Biochemist: The target is a Tox-REase-7 domain-containing protein from Kineococcus aurantiacus, possibly just one domain of it: MTIGNQKRVLDGLTEFAVSEVKNVKHQDLTAQLLDNIKYAKDTGRRFDLYLRRGATVSGTLQKAISSGEVNLKWIPFT

The starting antibody Fv, numbered sequentially along its heavy (H:) and light (L:) chains, is: VH: EVQLVESGGGLVQPGGSLRLSCAASGLTISSNIMSWVRQAPGKGLEWVSVFFGNGQTHNADSVKGRFTISRDNSKNTLYLQMNSLRAEDTAVYYCARDDFRLGIYVWGQGTTVTVSS VL: DIQMTQSPSSLSASVGDRVTITCRASQSVSNDLNWYQQKPGKAPKLLIYAASNLYSGVPSRFSGSGSGTDFTLTISSLQPEDFAIYYCQEDEGNPFQITFGPGTKVDIK

This is the structural model for those sequences.
């Protein structure tokens, strides 16, 4: 699947949502996430980002969450 | 056309308080990330505080515990409450619109705060 | 916290010159680096966002490059209206922060 200028493998795609799952201590607003945001917006879907509990986010990702572009969700990885 | 107009600056003694206002037109502040950025005379830019669209806020360490960013959505106005003012808080204070992709990309004209005996 | 430096602190140049300004972060900021222009008595204006993207309405003589810790703003042919102070700014900090570089002043020779 092509999103933006690159092919992406999505963790989830439904008629209502694009989702990604990241098991990281810190998450940046990466090119992959920017492409997911664009795809969700272009197709009328929400973008759900699942992070491990306790993960931190970059300033730019915090801005994307606070604008409603990213719907942050917490998932236990234990 | 987007405009941000700051007001409320002035001369204040150390330890005093001021509240800055930023009136917005051409944008809805409740839908936007808004920041305060200051510039001391002859010095560079220093970020002060941010108000996220979801109601969360963050302050720079240099003003933490002394400054409070807030908004009144009915007036489309952003505020910066400044308490326990110090000489190093002397600066032009800019209200600014922020964005996750662009960064800070719309600036007001600034309002001047002078903290002096 | 992330510390930002810029080099040079000031420079003098002639109209038509190629001007290069550098910005260094104390730790990686990925591509979360913006450039601003500020003229005397005026608010800053965005030039470059995400290290290399030209903001709408900014002349094509401005360009940005770099990633991680080292970034460059280039003005390919300096114009009279380009005399200003230029700031870099990072947006990667955690906990949340926004840090500007100290600025580079560009004067007419």
């Amino acid at each position: 699947m092509t999103i933006g200028n690159q092919k992406r493998v999505l963790d989830g795609l439904t008629e209502f949502a694009v989702s990604e799952v990241k098991n990281v201590k810190h998450q940046d607003l990466t090119a992959q996430l920017l492409d997911n945001i664009k795809y969700a917006k272009d197709t009328g879907r929400r973008f759900d980002l699942y992070l491990r509990r306790g993960a931190t986010v970059s300033g730019t990702l915090q801005k994307a969450i606070s604008s409603g572009e990213v719907n942050l969700k917490w998932i236990p990885f234990t | 056309e987007v405009q941000l107009v700051e007001s409320g600056g002035g001369l204040v003694q150390p330890g005093g308080s001021l509240r800055l206002s930023c009136a917005a037109s051409g944008l809805t502040i409740s839908s936007n990330i808004m920041s305060w950025v200051r510039q001391a005379p002859g010095k560079g830019l220093e970020w002060v505080s941010v108000f996220f669209g979801n109601g969360q806020t963050h302050n720079a360490d240099s003003v933490k515990g002394r400054f409070t960013i807030s908004r009144d959505n009915s007036k489309n106005t952003l505020y910066l409450q400044m308490n326990s003012l110090r000489a190093e808080d002397t600066a032009v204070y800019y209200c600014a619109r922020d964005d996750f992709r662009l960064g800070i990309y719309v600036w007001g004209q600034g309002t001047t705060v002078t903290v002096s005996s | 916290d992330i510390q930002m430096t810029q080099s040079p602190s000031s420079l003098s140049a002639s109209v038509g010159d190629r001007v290069t300004i550098t910005c260094r972060a104390s730790q990686s900021v990925s591509n979360d680096l913006n450039w601003y222009q500020q003229k005397p008595g005026k608010a800053p204006k965005l030039l470059i966002y995400a290290a290399s993207n030209l903001y709408s309405g900014v002349p094509s003589r401005f360009s940005g490059s770099g990633s991680g810790t080292d970034f460059t703003l280039t003005i390919s042919s300096l114009q009279p209206e380009d005399f200003a102070i230029y700031y870099c700014q990072e947006d990667e900090g955690n906990p949340f922060q926004i840090t500007f570089g100290p600025g580079t002043k560009v004067d007419i020779k």

Structural biologist: All the structures and binding outcomes here come from computation, and none is a measurement.

Biochemist: What does L:D91N, in CDR-L3, do?

Structural biologist: It comes out far ahead of the starting design in the prediction and becomes the reference. L:Asp91 forms a salt bridge with target Lys63 and lies against Thr60, backbone bonded to backbone. L:Asn91 hydrogen-bonds to Lys63 instead and shifts its packing and backbone bond to Gly59. Nearby, L:Asn94 gains a bond to the target's Val57 backbone, and L:Glu92 no longer sits close to the like charge of target Asp28. The loop's better seating probably outweighs the lost salt bridge.

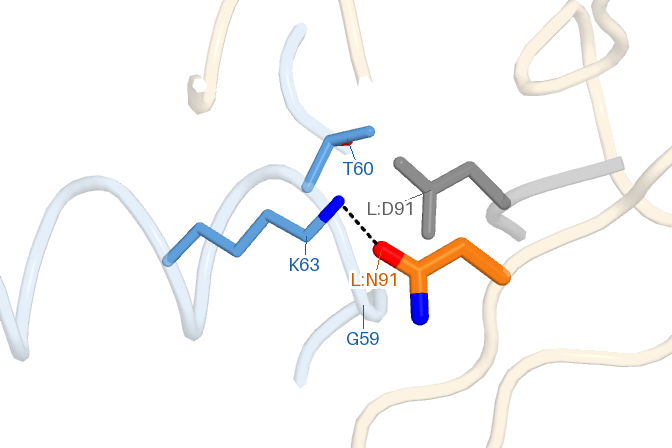
L:D91N beside target Gly59, Thr60 and Lys63, with the old side chain gray, the new one orange and target residues blue. The close-ups each come from a single predicted structure, whose polar contacts are dashed; the text follows the consensus of the predictions, so the two can differ.

Biochemist: And L:E92N, next door?

Structural biologist: Predicted affinity is higher, so this substitution is carried forward too. L:Glu92 only grazes target Ser58 and Gly59, whereas L:Asn92 hydrogen-bonds to His26 and Asp28. An amide can donate a hydrogen bond to an aspartate that a carboxylate would repel. L:Asn91 also gains a backbone bond with target Thr60, H:Phe52 meets Gln62, and the H:Gly53 backbone bonds to Ser66.

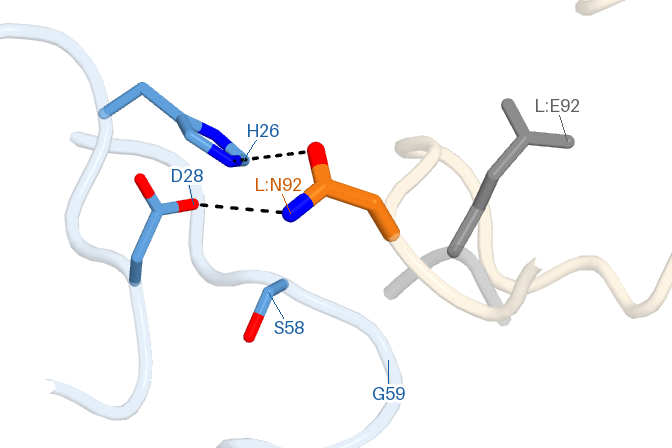
L:E92N with target His26, Asp28, Ser58 and Gly59.

Biochemist: What about L:N92D at that same position?

Structural biologist: It is expected to hurt, and L:Asn92 stays. The bonds to target His26 and Asp28 disappear, leaving L:Asp92 just brushing Gly59, and L:Ser30 loses touch with Asp28. Both acids trail asparagine here, which suggests that the amide matters more than side-chain length.

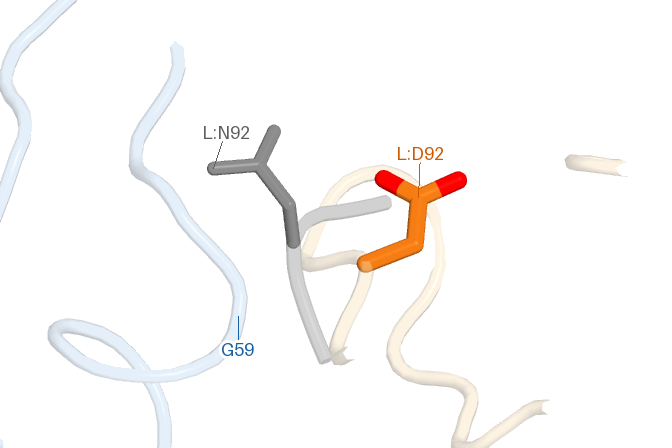
L:N92D near target Gly59, with the old binder laid onto the new pose.

Biochemist: How does L:N94S fare, further along the loop?

Structural biologist: It scores above the reference and takes its place. L:Asn94 rests on target Thr56 and bonds to the Val57 backbone, while L:Ser94 keeps only the Thr56 contact. Losing a bond doesn't explain a gain, though a smaller side chain may fit this target loop more easily.

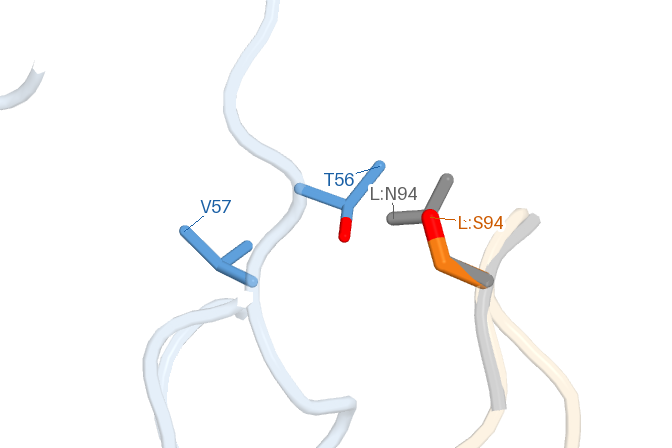
L:N94S with target Thr56 and Val57.

Biochemist: What happens with L:F96W, also in CDR-L3?

Structural biologist: That design is expected to be a much weaker binder. Either ring lies against target Gly59, Gln62 and Lys63, at the start of a helix, so the larger indole finds no new partner. It may crowd the helix, since the bond from H:Gly53 to target Ser66 goes, but the contacts hardly account for so large a drop.

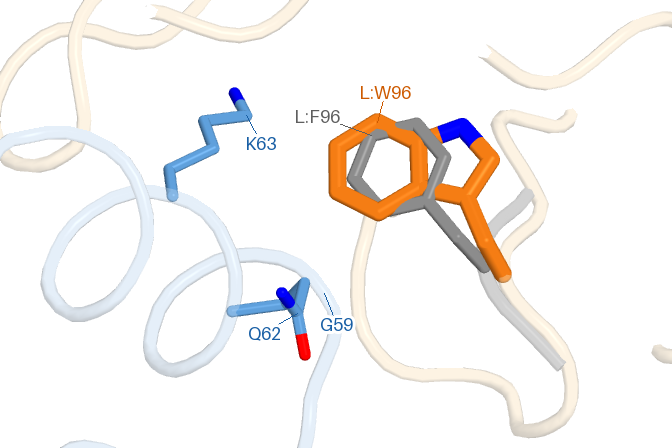
L:F96W with target Gly59, Gln62 and Lys63.

Biochemist: And L:I98T, near the end of that loop?

Structural biologist: It falls behind in the prediction. L:Ile98 has only a glancing contact with target Lys63, and L:Thr98 has no lasting one. L:Ser94 picks up a bond to the target's Val57 backbone, but L:Asn91 loses its packing and backbone bond with Gly59. The larger, nonpolar isoleucine may support the loop's shape.

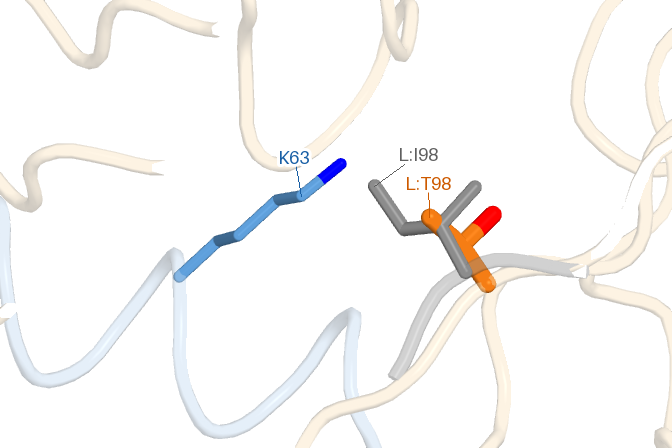
L:I98T near target Lys63.

Biochemist: What does L:D32F do in CDR-L1?

Structural biologist: Predicted affinity is far lower. L:Asp32 sits close to the like charge of target Asp28, but it also presses against Thr60 and hydrogen-bonds to it. L:Phe32 contacts Leu29 and Thr60 and cannot make that bond. L:Ser30 also loses target Asp28, and L:Asn91 its backbone bond with Gly59. A small polar partner for Thr60 seems worth more than added hydrophobic surface.

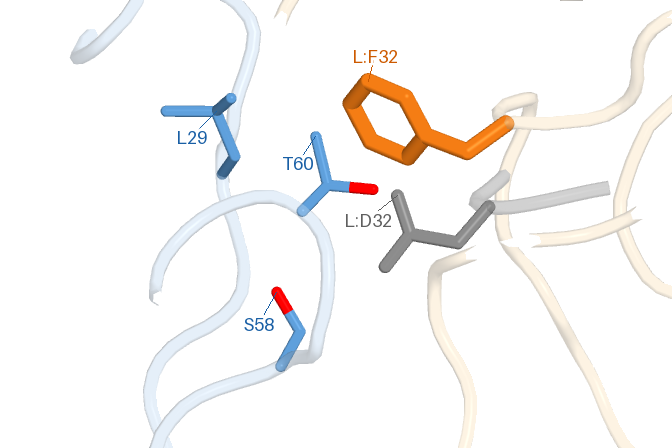
L:D32F with target Leu29, Ser58 and Thr60.

Biochemist: On the heavy chain, what about H:I33R in CDR-H1?

Structural biologist: It scores far below the reference. H:Ile33 lies against target Lys63, but with arginine the complex has no reliable modelled arrangement, so I can't describe new contacts. A long, positive side chain beside that lysine plausibly brings both crowding and repulsion.

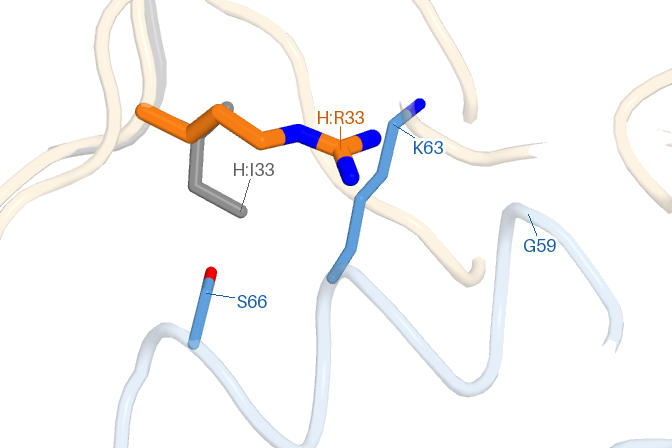
H:I33R laid onto the earlier design's pose, with target Gly59, Lys63 and Ser66.

Biochemist: How does H:F100I do in CDR-H3?

Structural biologist: The prediction puts it behind. H:Phe100 spans target Leu29, Ile37, Lys63, Ala64 and Glu69, reaching residues from separate helices. H:Ile100 retains only Lys63 and Ala64. Being hydrophobic is apparently not enough, as this patch seems to need the ring's breadth.

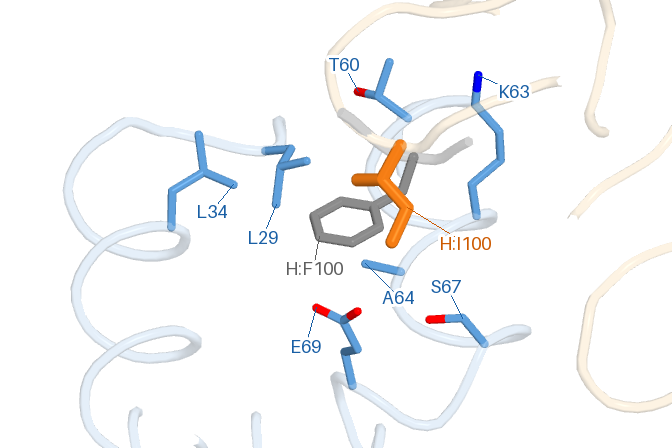
H:F100I with target Leu29, Leu34, Thr60, Lys63, Ala64, Ser67 and Glu69.

Biochemist: And L:S30K, back in CDR-L1?

Structural biologist: That substitution is expected to hurt a great deal. L:Ser30 touches target Asp28, and L:Lys30 keeps that contact while adding a salt bridge. However, L:Asn92 loses its bond to target His26, and H:Gly53 its bond to Ser66. The ion pair may not repay the disturbance, though the size of the loss is hard to explain.

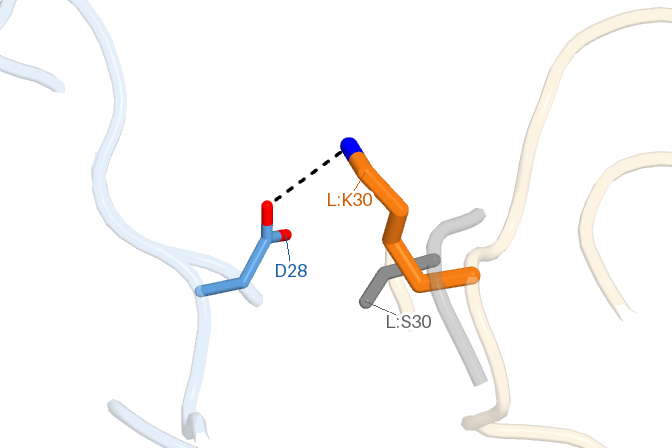
L:S30K with target Asp28.

Biochemist: What comes of H:N54Y, in CDR-H2?

Structural biologist: Its predicted affinity is lower. H:Asn54 nestles against target Ser66, with a hydrogen bond between their backbones. H:Tyr54 rests on Ser67 instead, and although H:Gln56 gains a bond to Ser66, H:Gly53 loses its own. Asparagine suits tight turns, so it may hold this loop in a better shape to meet the end of the helix.

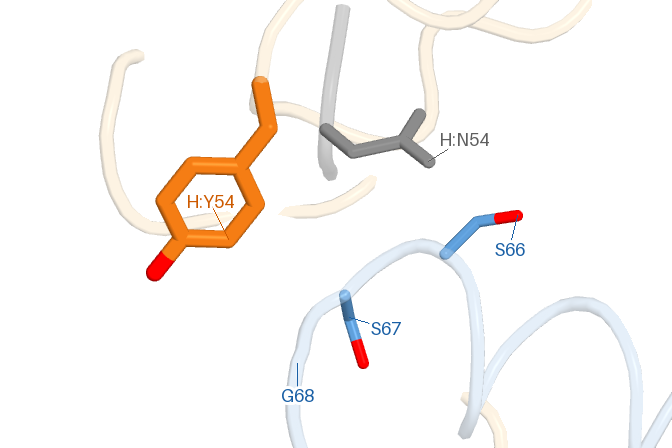
H:N54Y with target Ser66, Ser67 and Gly68.

Biochemist: What about H:G103D, in CDR-H3?

Structural biologist: It comes out far behind in the prediction. H:Gly103 only skims target Lys63, and the aspartate variant yields no trustworthy pose. An acid near a lysine sounds attractive, but there may be no room for a side chain, or the loop may need glycine's backbone freedom.

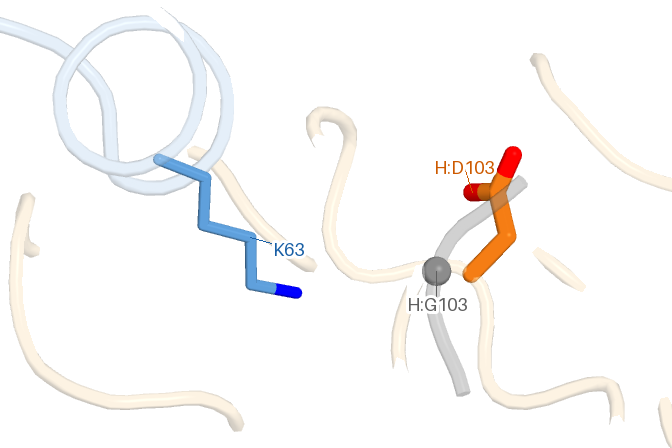
H:G103D laid onto the earlier design's pose, with target Lys63.

Biochemist: And H:R101M, in the same loop?

Structural biologist: We expect a much weaker binder from the model. Arginine and methionine both lean on target Leu34, but H:Phe100 loses target Ile37 in the variant. L:Asp32 is no longer close to target Asp28, which evidently doesn't compensate. H:Arg101 may help position the neighbouring ring, although that is only an inference.

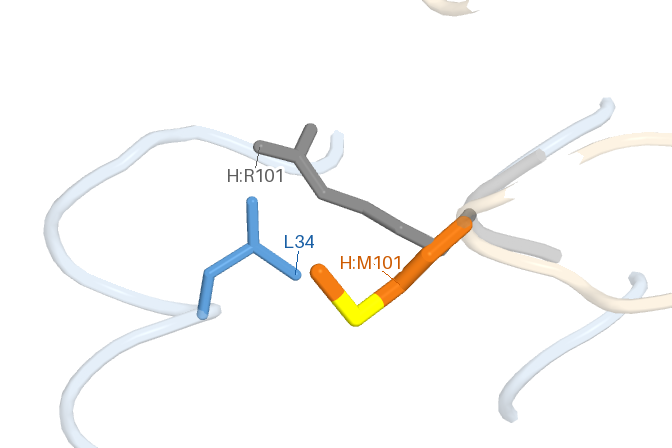
H:R101M with target Leu34.

Biochemist: Returning to CDR-H1, how does H:I33D fare?

Structural biologist: It scores below the reference. Where H:Ile33 sits firmly against target Lys63, H:Asp33 scarcely reaches it and forms no salt bridge. L:Asn92 also loses its bond to target His26. With both charges doing worse than isoleucine, this position probably needs nonpolar contact with the lysine's hydrocarbon stem.

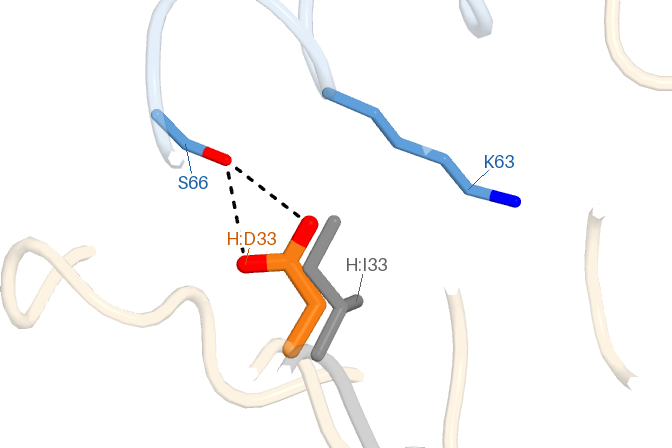
H:I33D with target Lys63 and Ser66.

Biochemist: What does L:G93N do in CDR-L3?

Structural biologist: Predicted affinity is about the same, so the reference stays. Glycine and asparagine alike make only faint contact with target Val57 and Gly59. L:Asn92 loses a backbone bond with Gly59, at no clear cost. The added side chain seems to be tolerated without finding a partner.

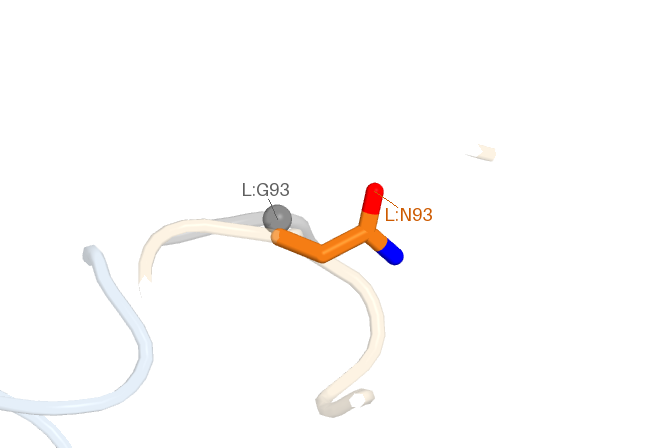
L:G93N, with no target residue close enough to be drawn.

Biochemist: Which design is best overall?

Structural biologist: The one carrying L:D91N/E92N/N94S, which comes out far ahead of the start in the prediction and has a confidently modelled interface. Its sequence is: VH: EVQLVESGGGLVQPGGSLRLSCAASGLTISSNIMSWVRQAPGKGLEWVSVFFGNGQTHNADSVKGRFTISRDNSKNTLYLQMNSLRAEDTAVYYCARDDFRLGIYVWGQGTTVTVSS VL: DIQMTQSPSSLSASVGDRVTITCRASQSVSNDLNWYQQKPGKAPKLLIYAASNLYSGVPSRFSGSGSGTDFTLTISSLQPEDFAIYYCQENNGSPFQITFGPGTKVDIK

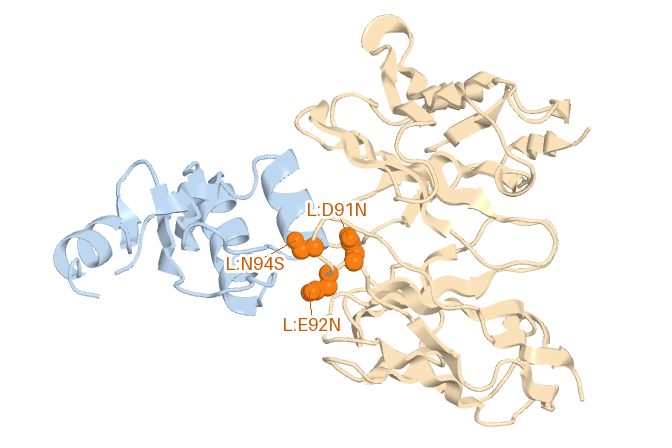
The whole final complex, with the target pale blue, the binder pale orange and the side chains that differ from the start as orange spheres.

Biochemist: So what does this target want from a binder?

Structural biologist: The predictions favor a close fit around the target helix from Gly59 to Ser66, centred on Lys63. That lysine gets a salt bridge from H:Asp98, a hydrogen bond from L:Asn91, and nonpolar contact from H:Ile33, L:Phe96 and H:Phe100, whose ring also reaches target Leu29 and Ile37. H:Arg101 covers target Leu34, L:Asp32 bonds to Thr60, and H:Phe52, H:Gly53 and H:Asn54 gather around Ser66.

In CDR-L3, they favor neutral polar side chains: amides at L:91 and L:92, the latter facing target His26 and Asp28, and a small serine at L:94. They also favor keeping L:Ile98 and H:Gly103, despite their slight contacts.

They argue against acids at L:91 and L:92, either charge at H:33, larger aromatics at L:32, L:96 and H:54, and giving up the ring at H:100 or the arginine at H:101. A salt bridge alone is a poor guide, since the design that gains one at L:30 has much lower predicted affinity, while the one that gives one up at L:91 has much higher.